How does a binder grip a stretch of beta strands where greasy side chains lie among charged ones? Covering the former is usually favorable, but burying the latter without a partner has a cost. That is the problem at this site on the DsbD N-terminal domain-containing thiol:disulfide interchange protein from a Xanthomonadales bacterium. Every structure here is modeled, so read each effect on binding as a prediction rather than a measurement.

The target sequence, possibly one domain of the protein, is: MTLYRTLITVLAALLAVSCARAEQPTLQFGQPQMQTTQALGGDEPLPEDEAFKVEALAMDTSHLLVRFTMPEGYYLYRDRTQFSLDPAKDTQISPEWPAAVAHHDEHFGPVAVYYGEIDVPLALAEASAEGENVLEVKLQGCKEDSVCYPPMRRRIAF

The starting binder, a 125-residue nanobody, is: EVQLVESGGRLVRTGGSLRLSCAASGYTISSDVMGWFRQAPGKEREVVAAISSNGGYKWYADSVKGRFTISRDNAKNTVYLQMNSLKPEDTAVYYCARYRLSGGVVTPLNGVDYWGQGTQVTVSS

Predicted starting complex, target first:
Amino acid sequence: MTLYRTLITVLAALLAVSCARAEQPTLQFGQPQMQTTQALGGDEPLPEDEAFKVEALAMDTSHLLVRFTMPEGYYLYRDRTQFSLDPAKDTQISPEWPAAVAHHDEHFGPVAVYYGEIDVPLALAEASAEGENVLEVKLQGCKEDSVCYPPMRRRIAF
Amino acid sequence: EVQLVESGGRLVRTGGSLRLSCAASGYTISSDVMGWFRQAPGKEREVVAAISSNGGYKWYADSVKGRFTISRDNAKNTVYLQMNSLKPEDTAVYYCARYRLSGGVVTPLNGVDYWGQGTQVTVSS
């Protein structure tokens, strides 16, 4: 009777400790549940370079095609996206913006935005044919119903 | 595997017209910037025209502006080059190309990741 009760008590304590460890909060860094990671992977804000990809193709020194790519749930502000050249910062740049979507967000109210992938042709009035040019892209965008990113910059040599 | 196959190159007289086709297989071109290049004997390959993924933006080399028209039919997975008012200087092998838009701005030649086999266009005097 006594030895059996002692063995049962020790096994119950070991099982309780195992159960208690299994029921511990998963707040420890580095040991999230696999289900939690996969189930919530779509809700976390992406790093800015994954949320707003900027790519370009130079057809010549006066014509660029700039591509903006946003994953699902992200949008780019048309009117907070600007282009400039370095070192020729006074060069006239004429973007041909595609049709935008009317949107209302709590950060800026009524805005024109882009989702998905867009191509923006740029005409450069006085781009240098002799020197290296750098296109600076200033942009801003948000994750839908979540966070708006601060102004971002990309520099693209051409 | 990705393949671009050009067709339609032949001998034509000066002032003639010709349409080139580029059929893509192994992938869908609807998201790609596509281009036409040419290479004359003893010269470097040069870009002739480019077209954005939805066809809304078209670019032409100065030597062909007003004479050549690039177009695409994404449903047929095909890009076209209509060449009008042909000149002896247009004699070349014409190549279809896919642009890679990754990581930054590239030159027209260095931005290509797939080439077709080429089709010969010869313009006689």

Residues are numbered sequentially along each chain, not by an antibody scheme. Each candidate is made from the best design so far, initially this nanobody.

Can you tell whether Leu101Ala + Ser102Val, in the binder's CDR3 loop, damages the interface? Yes, predicted binding suffers. Leu101 lies against target Glu55, Ala56, Leu57 and Arg67, while Ser102 only grazes Glu55. The candidate has no reliable placement, and with both mutations made together, neither can take the blame alone.

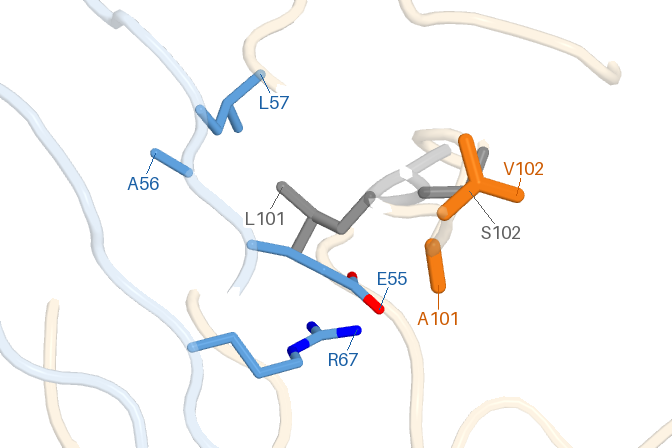
Leu101Ala + Ser102Val is shown with old side chains gray, new ones orange, and target Glu55, Ala56, Leu57 and Arg67 blue. The close-ups each come from a single predicted structure, whose polar contacts are dashed; a bond that most other predictions lack is treated as absent in the text.

Does Leu101Asp undermine what the starting design does well? Yes, the prediction is far worse, with no trustworthy bound arrangement. Aspartate might seem a partner for target Arg67, but it would also put a negative charge beside Glu55 and remove the nonpolar cover from Leu57.

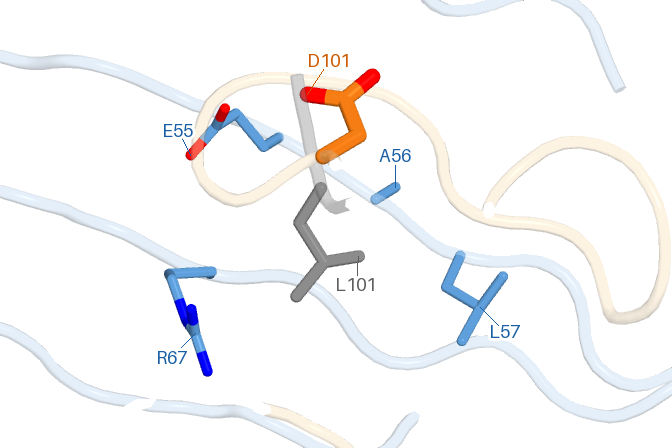
Leu101Asp is laid onto the earlier pose beside target Glu55, Ala56, Leu57 and Arg67.

After Val105Ile in CDR3, would you say the binder attaches better? No, it is predicted to attach about as before. Valine touches target Ala58, Ile156, Ala157 and Phe158, whereas isoleucine keeps only Ala157 and Phe158. The extra carbon apparently buys nothing, so valine stays.

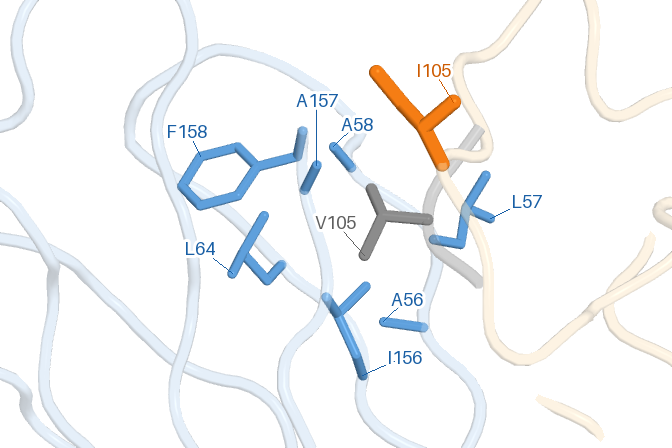
Val105Ile appears with target residues including Ala58, Ile156, Ala157 and Phe158.

Would Leu101Lys damage the interface? Yes, binding likely suffers badly, and the new contacts are uncertain. Lysine could in principle pair with target Glu55, but Arg67 is also close. Leucine probably suits this spot because it rests on the carbon-rich parts of both without adding a charge.

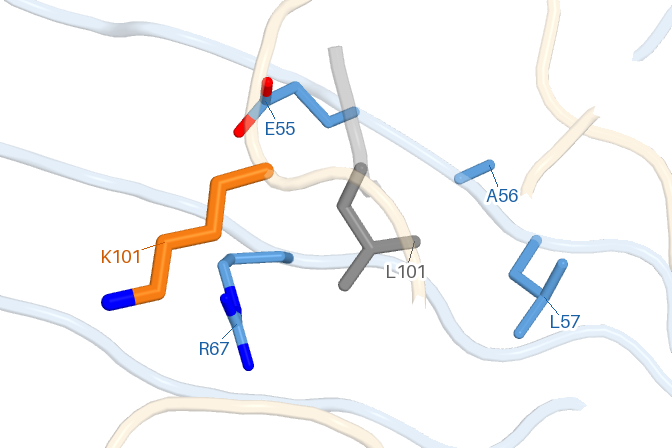
Leu101Lys is overlaid on the earlier pose with target Glu55, Ala56, Leu57 and Arg67.

Does Tyr57Leu, in CDR2, undermine the best design so far? Yes, it weakens predicted binding. The tyrosine rests on target Leu65 and Pro121, and the leucine version cannot be placed with confidence. Being greasy seems insufficient here, perhaps because leucine lacks the ring's reach and flat face.

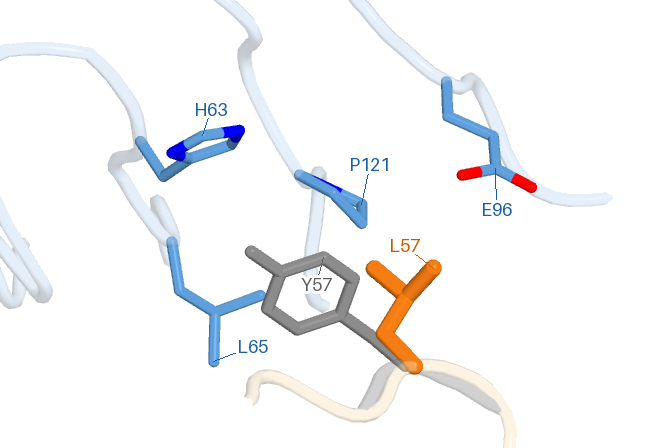
Tyr57Leu is laid onto the earlier pose near target His63, Leu65, Glu96 and Pro121.

Does the binder attach better after Leu101Arg? No, it is expected to attach less well, though the drop is smaller than with lysine. No dependable contacts explain that difference. Arginine presumably shares the difficulty of bringing a positive charge near target Leu57 and Arg67.

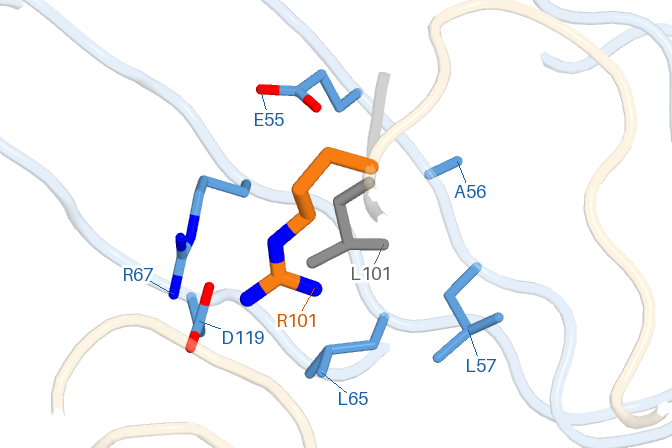
Leu101Arg is shown among target Glu55, Ala56, Leu57, Leu65, Arg67 and Asp119.

Can you judge whether Tyr57Met + Ser102Asp harms the interface? Yes, binding likely suffers. Methionine replaces the ring on target Leu65 and Pro121 with a flexible chain, and aspartate adds a like charge near target Glu55. Either could hurt, and the uncertain structure does not separate them.

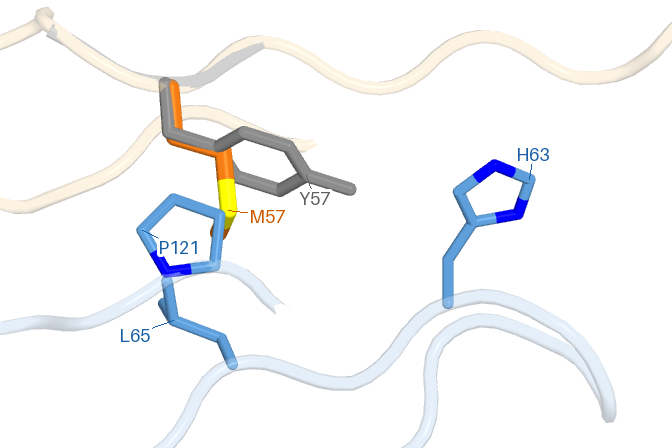
Tyr57Met is superimposed on the earlier pose by target His63, Leu65 and Pro121.

Does Gly104Phe + Val106Met undermine what CDR3 already does? Yes, computed binding falls, and no clear pose emerges. Gly104 skims target Ala56 and Ile156, while Val106 leans on target Leu57 and makes a backbone-to-backbone hydrogen bond with Ala58. Added bulk at either position may disturb this close approach.

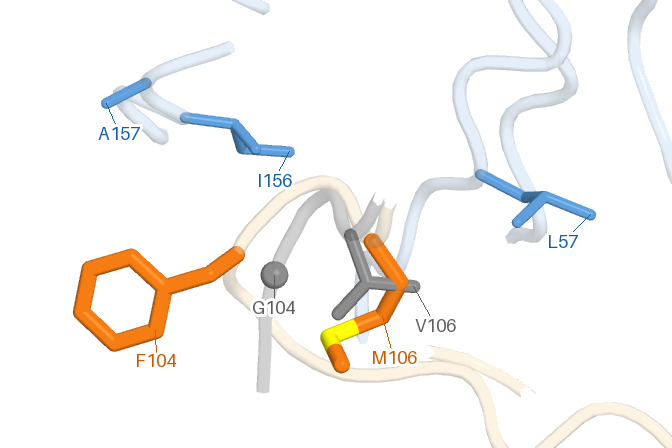
Gly104Phe + Val106Met is drawn with target Leu57, Ile156 and Ala157.

Would you expect better attachment after Ala50Leu in CDR2? No, modeled attachment is poorer. Alanine's methyl group already meets target Met59, so leucine may crowd it, although the candidate's position is too uncertain to confirm a clash.

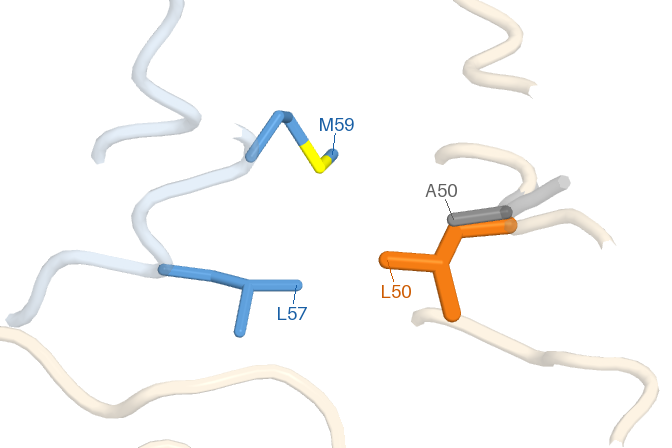
Ala50Leu appears beside target Leu57 and Met59.

Does Leu101Asn damage the interface? Yes, binding likely suffers, and the binder's placement is again unclear. Asparagine is uncharged and close to leucine in size, which suggests that polarity itself is unwelcome over target Ala56 and Leu57.

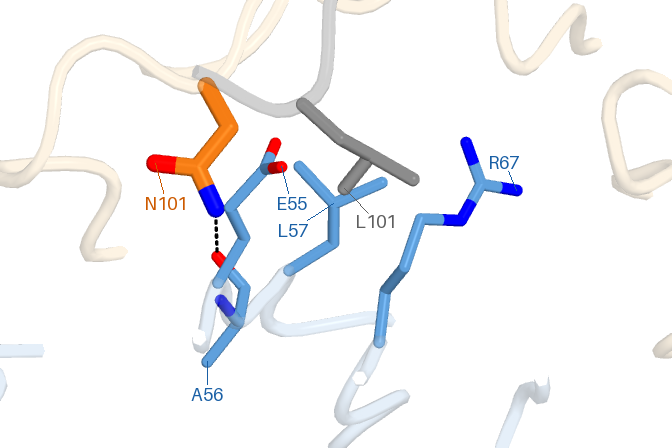
Leu101Asn is shown against target Glu55, Ala56, Leu57 and Arg67.

Does Tyr99Phe, in CDR3, undermine the still unchanged starting design? No, it improves predicted binding and becomes the best design so far. Both rings sit against target Leu57, so the contacts do not explain the gain. Removing the hydroxyl may avoid the cost of partly burying a polar group.

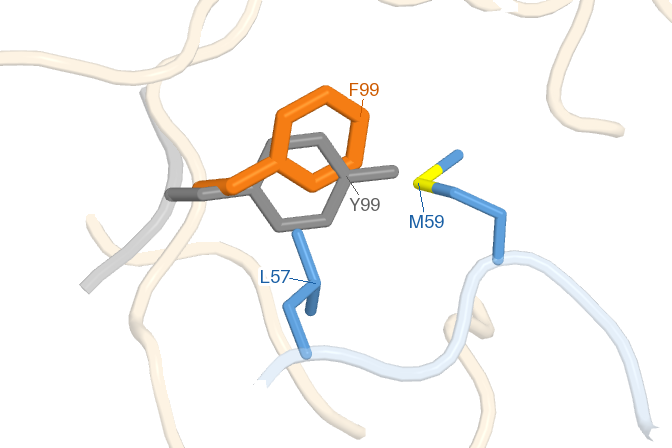
Tyr99Phe is drawn next to target Leu57 and Met59.

With Phe99 in place, does the binder attach better after Tyr57Trp? Yes, it is predicted to, and the mutation is carried forward. Tryptophan keeps tyrosine's contacts with target Leu65 and Pro121 and also reaches Met59, which binder framework residue Val47 now touches too. The larger ring system plausibly covers more of this nonpolar patch.

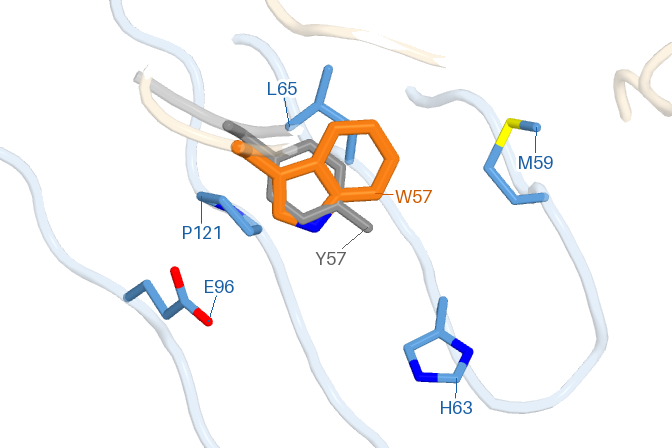
Tyr57Trp is shown with target Met59, His63, Leu65, Glu96 and Pro121.

Can you tell whether Gly103Ser + Pro108Ala, both in CDR3, damages the interface? No, binding likely holds, though the pair is not adopted. Like glycine, Ser103 only brushes target Val54, Glu55 and Ile156, adding a faint touch on Arg155. Ala108 keeps proline's contact with target Met59 and gains a backbone hydrogen bond with Ala58, but binder Leu101 loses target Leu57. These changes may cancel.

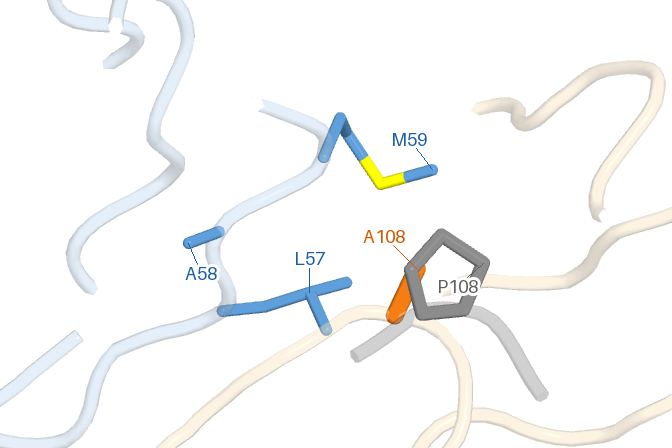
Pro108Ala appears alongside target Leu57, Ala58 and Met59.

Does Ser31Trp + Ala50Leu undermine the best design so far? Yes, predicted binding drops sharply, leaving no credible pose. Ser31, in CDR1, makes a backbone hydrogen bond to target Arg67, and Ala50 touches target Met59. Ala50Leu is unfavorable alone in the starting design. Tryptophan may add crowding, but its share is unknown.

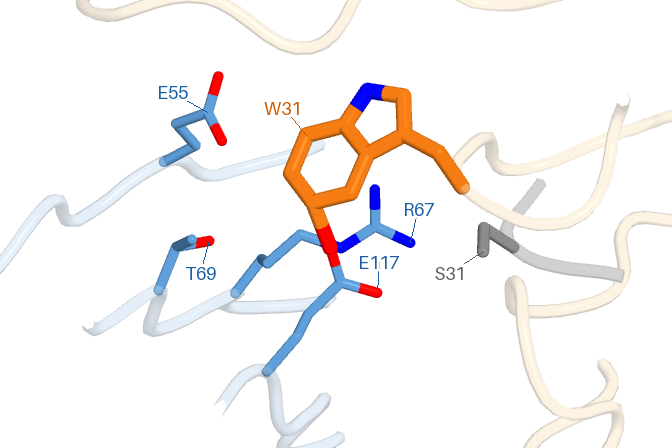
Ser31Trp is drawn near target Glu55, Arg67, Thr69 and Glu117.

Is attachment better after Leu101Lys + Thr107Ser in CDR3? No, it is computed to be far worse. Lys101 gives up leucine's packing and merely grazes target Glu55. Ser107 stays peripheral, brushing target Leu57 as well as Ala58. Binder Phe99 also loses a contact with target Met59, and binder Ser102 loses a backbone hydrogen bond with target Ala56. Lysine is the likelier cause, given its earlier result alone.

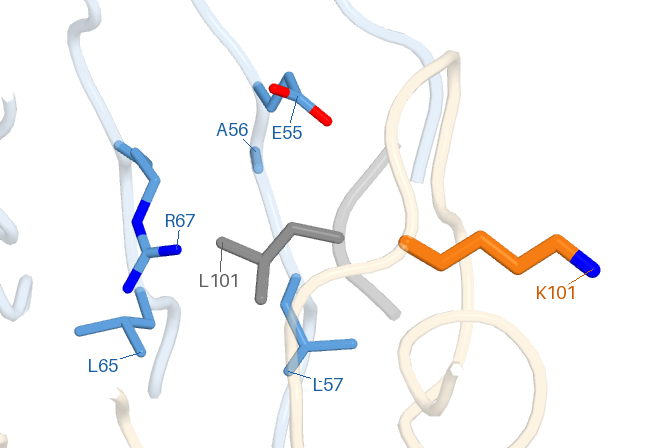
Leu101Lys is shown with target Glu55, Ala56, Leu57, Leu65 and Arg67.

Would Leu101Ala on its own damage the interface? Yes, binding likely suffers greatly. Alanine still touches target Glu55 and Ala56 but no longer reaches Leu57 or Arg67, and binder Ser102 loses its backbone bond with Ala56. The position appears to need length as well as nonpolar character.

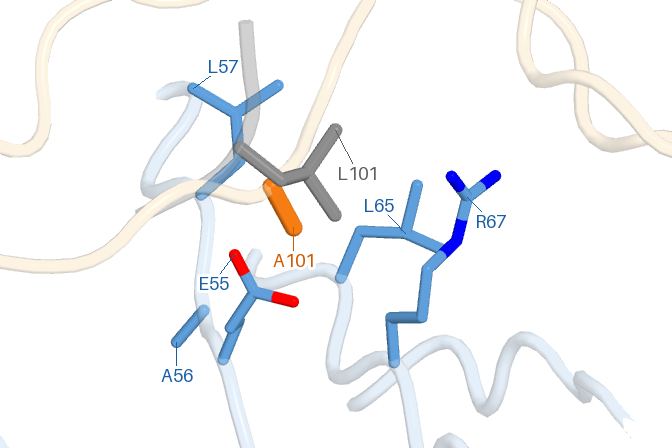
Leu101Ala is drawn among target Glu55, Ala56, Leu57, Leu65 and Arg67.

Does Gly103Val + Pro108Ala undermine the best design so far? No, it is predicted to build on it, and both mutations are kept. Gly103 skims target Val54, Glu55 and Ile156, and Pro108 rests on Met59, yet neither replacement holds a steady target contact. Elsewhere, binder Val33 gains target Leu57, binder Ser102 gains a hydrogen bond to the target's Ala56 backbone, and binder Val105 meets target Asp60, while binder Val47 leaves Met59. The loop may be settling differently. Since the pair with Ser103 brings no gain, valine seems to matter, at least alongside Ala108.

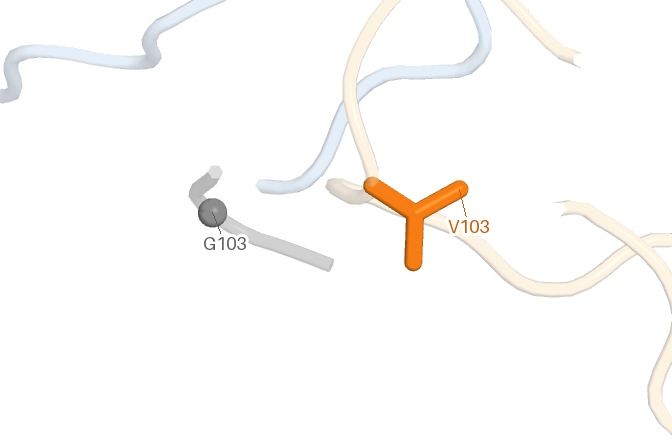
Gly103Val is shown with the old binder laid onto the new pose and no target residue close enough to draw.

The best design overall carries Tyr57Trp + Tyr99Phe + Gly103Val + Pro108Ala. It is predicted to bind far better than the start, with a confidently modeled interface.

Its sequence is: EVQLVESGGRLVRTGGSLRLSCAASGYTISSDVMGWFRQAPGKEREVVAAISSNGGWKWYADSVKGRFTISRDNAKNTVYLQMNSLKPEDTAVYYCARFRLSVGVVTALNGVDYWGQGTQVTVSS

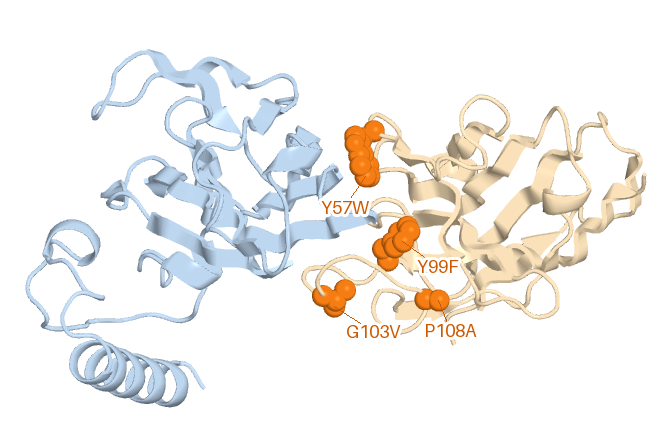
The final complex shows the target in pale blue and the binder in pale orange, with the side chains that differ from the start as orange spheres.

What does this target want from a binder? The predictions favor nonpolar cover over its Leu57, Met59, Leu65 and Pro121. On the binder, that means a broad aromatic at 57, preferably tryptophan, phenylalanine at 99, and leucine at 101 spanning target Glu55, Ala56, Leu57 and Arg67. Binder Val33, Trp59, Val106 and a small Ala50 complete the cover. Position 105 accepts valine or isoleucine, and Val103 with Ala108 appears to help indirectly.

Hydrogen bonds surround this packing in the modeled complex, running from binder Ser31 to target Arg67, Ser53 to Asp119 and Trp59 to Asp60, with the backbones of binder Ser102 and Val106 paired to target Ala56 and Ala58. The predictions argue against making binder position 101 charged, polar or short, giving up the ring at 57, enlarging 50 to leucine, or adding bulk at 104 and 106 together.